The target is a thioredoxin domain-containing protein from Chitinophagaceae. Its site is built from loops and parts of neighbouring helices, and mixes acidic side chains with aromatic and aliphatic ones.

Target sequence: MAIFISFIKKIMMKRFLVFVCCLCISYGGFSQTKNTPEYIKNPVIPEFTVYTAPDSSVFTKQNLKENKPTLIMIFSPECGHCQNVTKELEEYMGHFKNTQILMVTWLPYTEMMAFYHNYKIAEYPQIVMGWDKKDFFLPYYHVQMYPGIVVYDKHGKYVTSFNGDVKMEDVAKALGE

The starting design, a helical minibinder of 75 residues: MTEEELRRRFEEFRREMREELGDPPESLEEFKRQRREYRQGRLPFPSPEIRKKLLKLRREYRDLFDAVDRELAEQ

The two are predicted to dock like this:
Amino acid sequence: MAIFISFIKKIMMKRFLVFVCCLCISYGGFSQTKNTPEYIKNPVIPEFTVYTAPDSSVFTKQNLKENKPTLIMIFSPECGHCQNVTKELEEYMGHFKNTQILMVTWLPYTEMMAFYHNYKIAEYPQIVMGWDKKDFFLPYYHVQMYPGIVVYDKHGKYVTSFNGDVKMEDVAKALGE
Amino acid sequence: MTEEELRRRFEEFRREMREELGDPPESLEEFKRQRREYRQGRLPFPSPEIRKKLLKLRREYRDLFDAVDRELAEQ
């Protein structure tokens, strides 16, 4: 690795800056296929409807606050990774002061409410927990492993996604926290 | 729930799942393995339509699912 870096520096000073760019071109050409997911092609927060803990109130995209980054966590109350990531999120809540957090599950409202109580979600005003009755979020984001985490910037534009047992430090960095 | 009761309930579930959805787990041991993977966050699940049918079956066989989940939680 060190030899390769030294070699690249020398050649970049002369004529083979193009060599590094050729590698980037190969990388870039791979990114635009006809199979690009909709949330990448249209990188704005989608329309959605959820029913919130604890009173089953309707919550939609229009209920999100303007000019705040958004963290969407797609979870299952039955999933151990979801339980661990939730505990870490709560532990590091100080790193999400400027962020609104939407936690969603398609599993039944009663099971969502058990999770809501068990993890004391009411103590965290940044968190809205909502029942995804229509099962919109898992398919839309092509979630491959719980939890699915999707990050939007303060302008509502897609930044990045995470799946599985992710570190909240990495999520906070993506949010600019 | 005894081991015998658990196996009997699994066989009832297996028969009903075959009729309603097809492709049930072939044994109680395979059912437990699939439950463990799901609880670890893996999503081997098919379409939303099939997931809704699985949810209905889970509700009907709640005793079976709860017994297995308790066993897995003790590991």

On the target, the site includes the segment from Ser76 to His81, the stretch from Trp106 to Glu111, and the region from Asp135 to Tyr146. The binder meets it with helix 2, the loop that follows, and helices 3 and 4. All structures and outcomes described here are model predictions, and none has been tested by experiment. Each step makes one edit to the best design so far and is compared with that design.

## Step 1: G41V

G41V, in the binder loop after helix 2, is predicted to impair binding severely. Gly41 makes a main-chain hydrogen bond with the backbone of target Tyr146, and with valine in its place the binder cannot be positioned reliably. A β-branched side chain may crowd this close approach, or disfavor a backbone shape that glycine adopts easily. The starting design is kept.

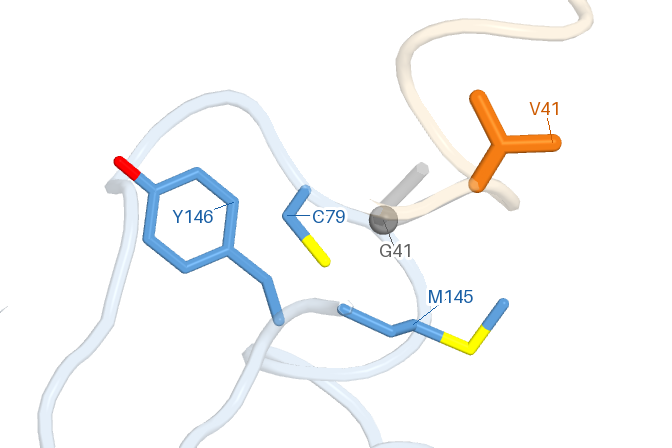
G41V laid onto the earlier pose, with the old residue in gray, the new side chain in orange, and target Cys79, Met145 and Tyr146 in blue. Each close-up shows one of several predicted models, with close polar atoms joined by dashes; only those that persist from model to model count as bonds in the text.

## Step 2: G41L

With G41L at the same loop position, predicted affinity is far lower. No dependable bound arrangement replaces the one in which Gly41 bonds to target Tyr146. Leucine branches farther from the backbone than valine, so β-branching alone is unlikely to explain both results. Gly41 stays.

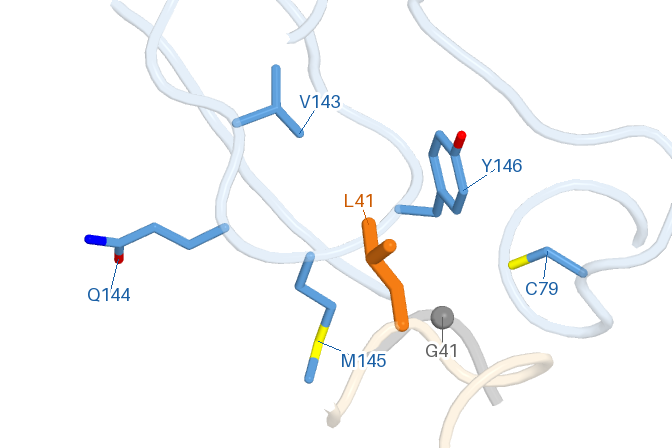
G41L laid onto the earlier pose, near target Cys79 and Val143 through Tyr146.

## Step 3: K52I

K52I, in binder helix 3, is expected to reduce affinity sharply. Lys52 only grazes target Trp106, yet the isoleucine variant has no well-defined placement on the target. So slight a contact does not explain so large a loss. The edit is dropped.

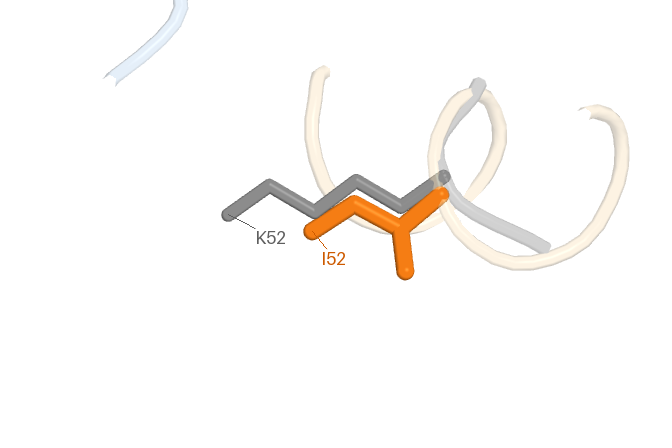
K52I laid onto the earlier pose, with no target residue close enough to be drawn.

## Step 4: R62F

Predicted affinity is much lower with R62F, in binder helix 4. Arg62 forms a salt bridge with target Glu111, whereas the way the variant sits is uncertain. Phenylalanine offers neither a positive charge nor hydrogen-bond donors to a carboxylate, which plausibly accounts for the loss. Arg62 is retained.

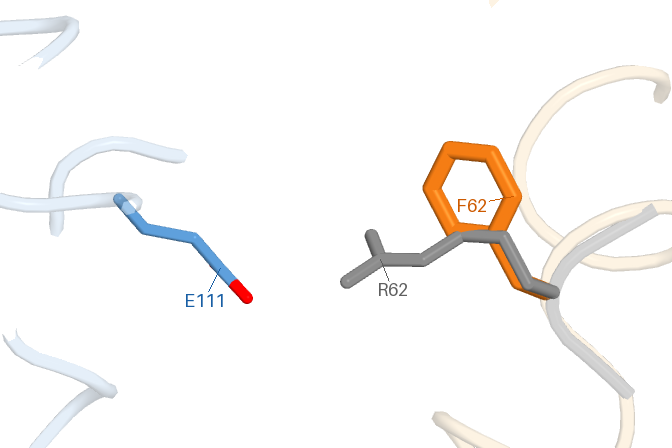
R62F laid onto the earlier pose, beside target Glu111.

## Step 5: R35M

In binder helix 2, R35M is predicted to impair binding greatly. Arg35 pairs with target Glu78 in a salt bridge, and no convincing complex emerges with methionine. The new side chain is still long and flexible, which suggests that the charged tip is what matters. The edit is not carried forward.

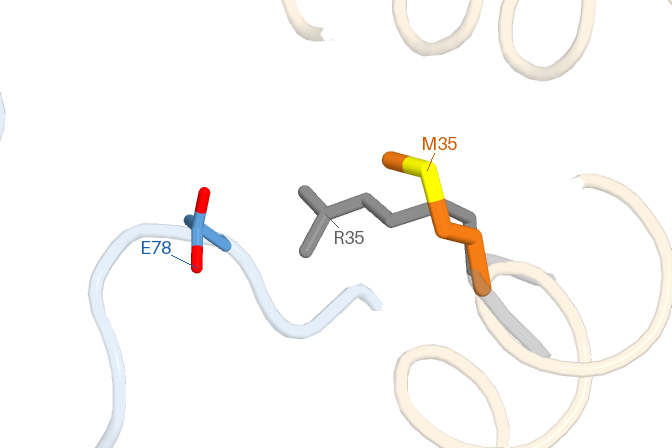
R35M laid onto the earlier pose, beside target Glu78.

## Step 6: L43S

L43S, in the binder loop, leaves predicted affinity about the same. Leu43 lies against target Val143, Gln144, Met145 and Tyr146. Ser43 instead hydrogen-bonds to the backbone of Val143, rests against Gln144 and pairs with it main chain to main chain. Binder Pro48 also comes into contact with target Asp135.

The new interactions appear to offset the lost nonpolar contact, suggesting that this target segment can be engaged through its backbone as well as its side chains. The starting design remains the best design so far.

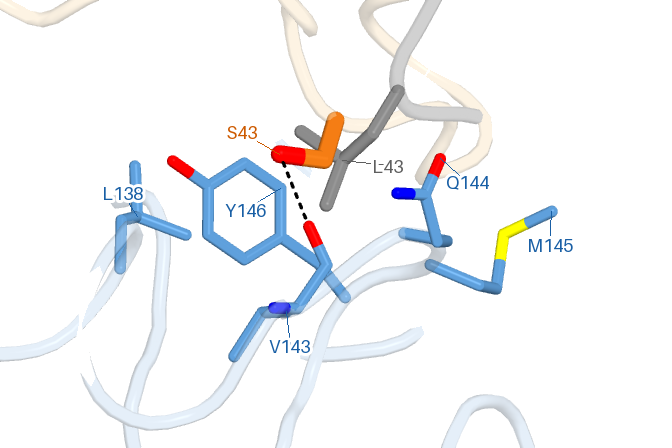
L43S with the old binder laid onto the new pose, near target Leu138 and Val143 through Tyr146.

## Step 7: R35W

R35W, in binder helix 2, is expected to reduce affinity by a wide margin. The charge that pairs with target Glu78 is removed, and the binder's position again becomes uncertain. Neither a flexible methionine nor a large aromatic ring stands in for Arg35, consistent with a need for the salt bridge. Arginine stays.

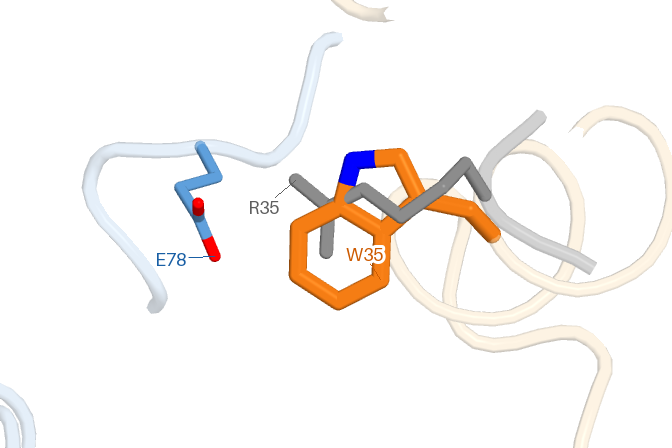
R35W laid onto the earlier pose, beside target Glu78.

## Step 8: R51A

For R51A, in binder helix 3, predicted affinity is far lower. Arg51 both leans on target Trp106 and forms a salt bridge with target Asp135. Arginine suits such a spot because its long chain and flat, charged end can lie along an aromatic ring while reaching a carboxylate. Alanine can do neither, which may be why the variant yields no reliable complex. The edit is discarded.

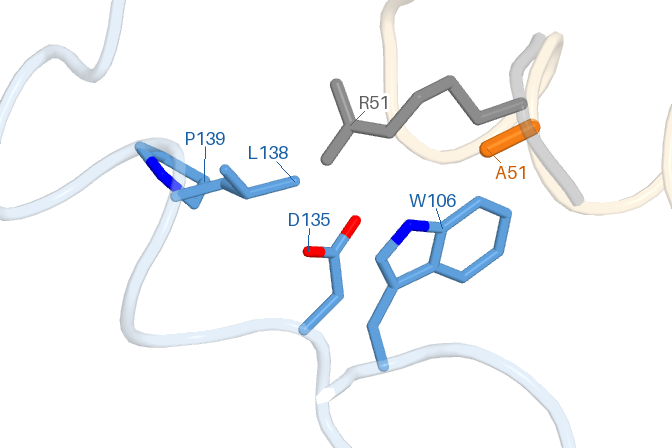
R51A laid onto the earlier pose, near target Trp106, Asp135, Leu138 and Pro139.

## Step 9: G41F

G41F, back in the binder loop, is predicted to impair binding severely. Where glycine allows a backbone hydrogen bond to target Tyr146, phenylalanine leaves the bound arrangement unresolved. Valine, leucine and phenylalanine fare alike, so the loop probably lacks room for bulk here or depends on glycine's conformational freedom. Gly41 is kept.

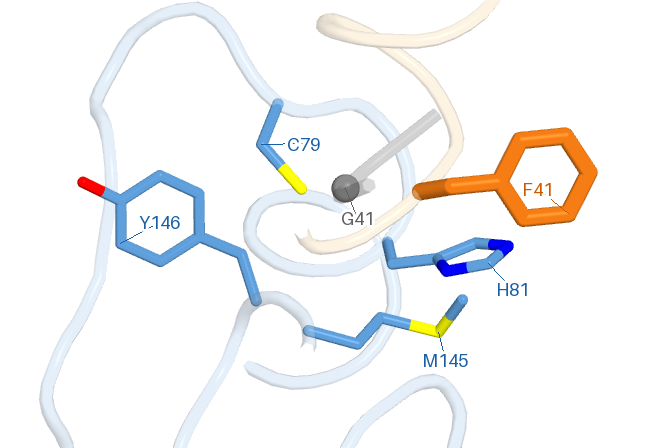
G41F laid onto the earlier pose, near target Cys79, His81, Met145 and Tyr146.

## Step 10: F45I

F45I, farther along the binder loop, is predicted to improve binding. Phe45 has no consistent contact with the target. Ile45 nestles against target Leu138, Val143, Gln144, Met145 and Tyr146, and its main chain hydrogen-bonds to that of Gln144. The smaller, branched side chain seems to fit this largely nonpolar patch better than the ring, and isoleucine's preference for an extended backbone may help the pairing.

Other contacts are given up. Binder Gln40 loses its backbone hydrogen bond to target His81, binder Gly41 loses its bond to target Tyr146, and binder Leu43 leaves target Val143. The contacts at Ile45 apparently outweigh these, and the variant becomes the best design so far.

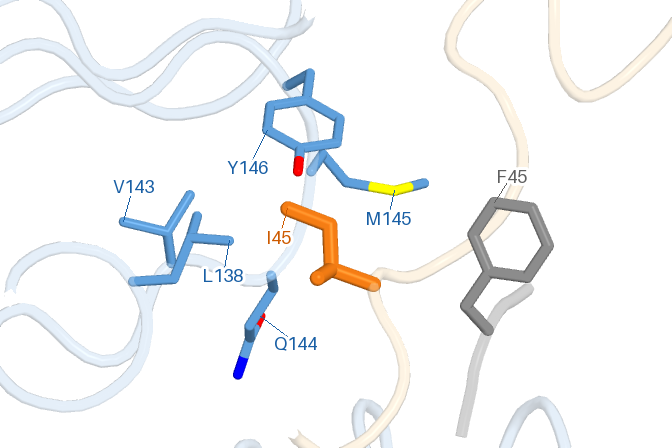
F45I with the old binder laid onto the new pose, near target Leu138 and Val143 through Tyr146.

## Step 11: R59Y

Predicted affinity is essentially unchanged by R59Y, in binder helix 3. Arg59 only brushes target Pro108, while Tyr59 rests against that proline and hydrogen-bonds to target Glu111. Both are chemically reasonable contacts for tyrosine, but they bring no evident net benefit. The design with F45I alone is carried forward.

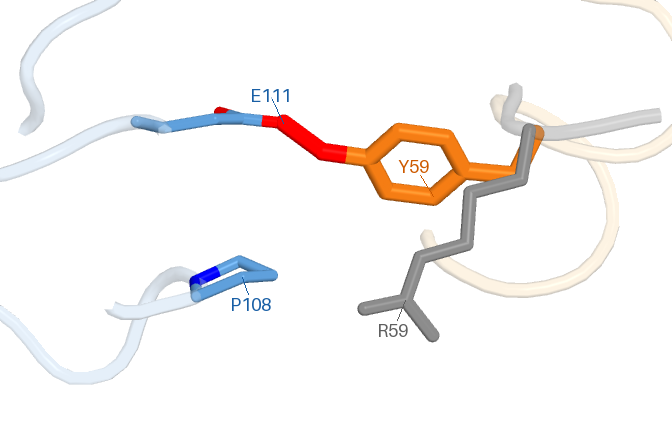
R59Y beside target Pro108 and Glu111.

## Step 12: R51I

R51I, in binder helix 3, is expected to reduce affinity greatly. In the best design so far, Arg51 lies against target Trp106 and Leu138 and keeps its salt bridge with Asp135. The isoleucine variant cannot be placed with any certainty. More nonpolar bulk than alanine offers is evidently not enough, pointing to arginine's reach and charge. Arg51 stays.

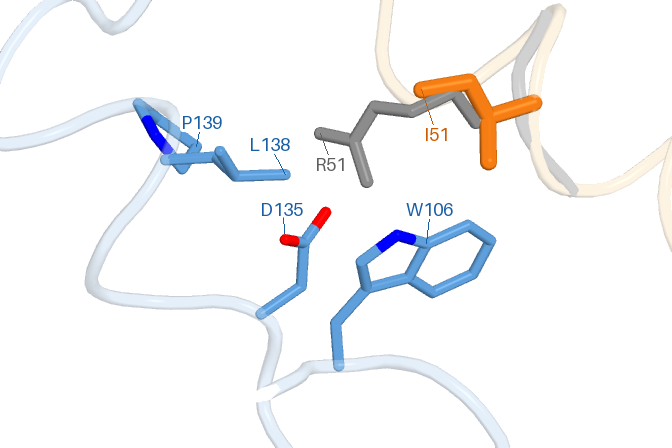
R51I laid onto the earlier pose, near target Trp106, Asp135, Leu138 and Pro139.

## Step 13: R51W

With R51W at the same position, predicted affinity is much lower. The binder adopts a different pose, in which Trp51 sits against target Pro139 in place of arginine's contacts with Trp106, Leu138 and Asp135. Small, branched and aromatic replacements all remove the salt bridge, making its loss a likely common cause. The edit is dropped.

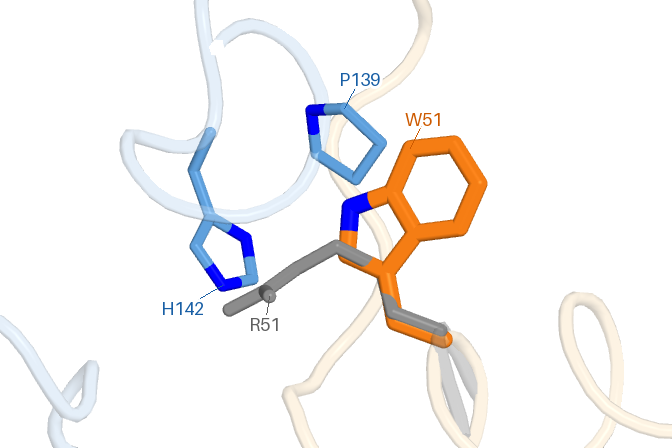
R51W with the old binder laid onto the new pose, near target Pro139 and His142.

## Step 14: P44F

P44F, next to Ile45 in the binder loop, is predicted to impair binding. Pro44 makes only glancing contact with target Gln144 and Met145. Phe44 presses against both, and the binder shifts on the target. Proline's restricted backbone may hold the loop in a useful shape, worth more than the added contact. Pro44 is retained.

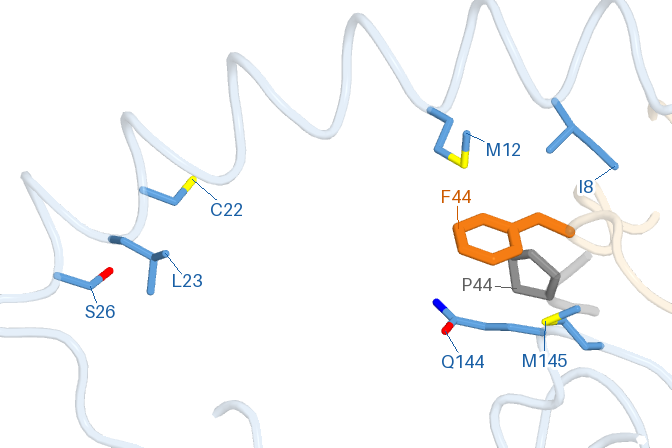
P44F with target Gln144 and Met145, along with Ile8, Met12, Cys22, Leu23 and Ser26.

## Step 15: R59E

R59E, a charge reversal in binder helix 3, is expected to enhance affinity. Arg59 scarcely reaches target Pro108, and Glu59 lies near target Glu111, a pairing of like charges that cannot itself explain a gain.

The pose shifts, however, and binder Arg62 regains the salt bridge with Glu111 that it has in the starting design. One possible reading is that an acid among binder Arg58 and Arg62 eases repulsion between positive side chains and helps position them. The benefit would then be indirect. The design with F45I/R59E becomes the best design so far.

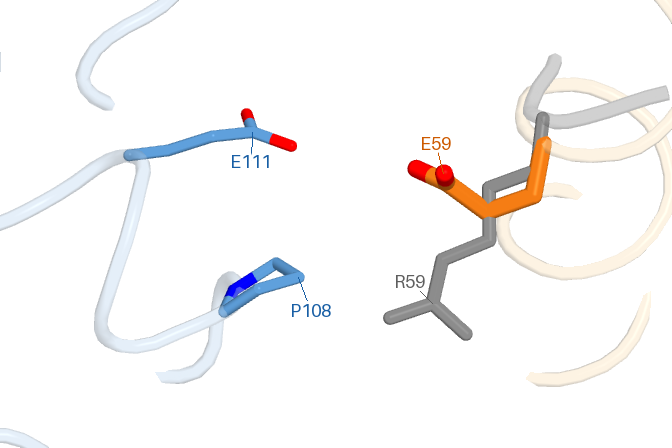
R59E beside target Pro108 and Glu111.

## Step 16: P44M

Predicted affinity is lower with P44M, in the binder loop. Met44 settles against target Gln144 and Met145, which proline only skims. A flexible side chain thus loses ground as the aromatic one does, despite closer contact, supporting the idea that Pro44 serves the loop's shape. The edit is not kept.

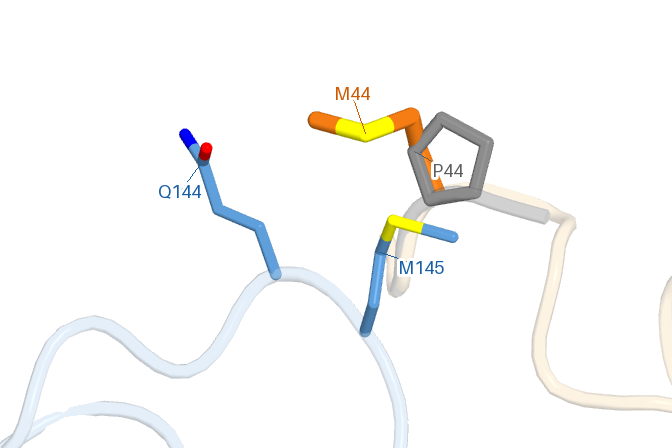
P44M beside target Gln144 and Met145.

## Step 17: L55F

L55F, in binder helix 3, is expected to reduce affinity. Leu55 rests on target Trp106 and Pro108. Phe55 keeps the proline contact but exchanges Trp106 for Leu107. Both side chains are nonpolar, so the difference is probably one of shape, with leucine better able to fit against the tryptophan. Leu55 stays.

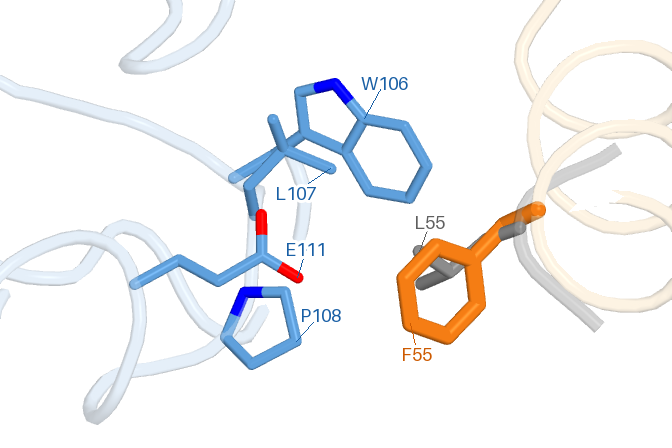
L55F near target Trp106, Leu107, Pro108 and Glu111.

## The final design

The best design overall carries F45I/R59E. Its predicted affinity is far higher than that of the starting design, and its interface is modelled with confidence.

Final sequence: MTEEELRRRFEEFRREMREELGDPPESLEEFKRQRREYRQGRLPIPSPEIRKKLLKLREEYRDLFDAVDRELAEQ

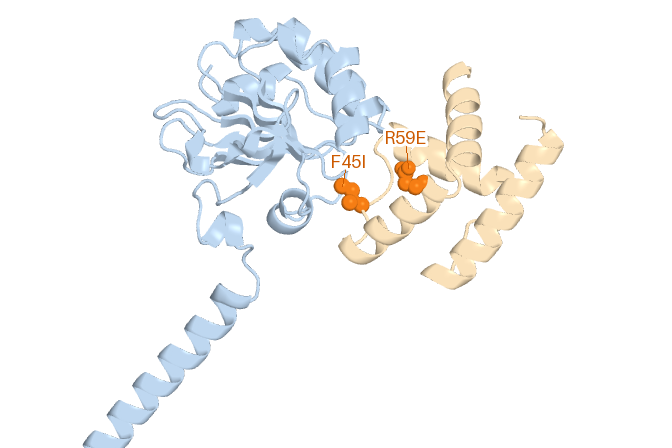
The whole final complex, with the target in pale blue, the binder in pale orange and the side chains changed by F45I/R59E as orange spheres.

## What this target wants from a binder

The predictions favor long, positively charged side chains facing the target's acids: binder Arg35 at Glu78, Arg51 at Asp135 and Arg62 at Glu111. Arg51 also lies against target Trp106 and Leu138. Every uncharged replacement tried at these positions is predicted to impair binding severely. In the final model, binder Arg58 bridges target Glu78 and Glu111, binder Tyr38 hydrogen-bonds to target Ser76 and Glu78, and the backbone of binder Arg39 pairs with target Gly80 and His81, though no edit tests their importance.

At the nonpolar patches, the predictions favor medium-sized aliphatic side chains over phenylalanine. Binder Ile45 covers target Leu138 and Val143 through Tyr146 while pairing with the backbone of Gln144, and binder Leu55 meets target Trp106 and Pro108. Binder position 43 accepts serine as well as leucine, at least in the starting design. At position 59 glutamate is favored, probably for an indirect reason.

The predictions argue against bulky residues at binder Gly41, large nonpolar replacements for Pro44, and isoleucine at Lys52, although contacts do not explain the last. They also caution against adding contact for its own sake, since closer contact at positions 44 and 59 brings no predicted gain in affinity.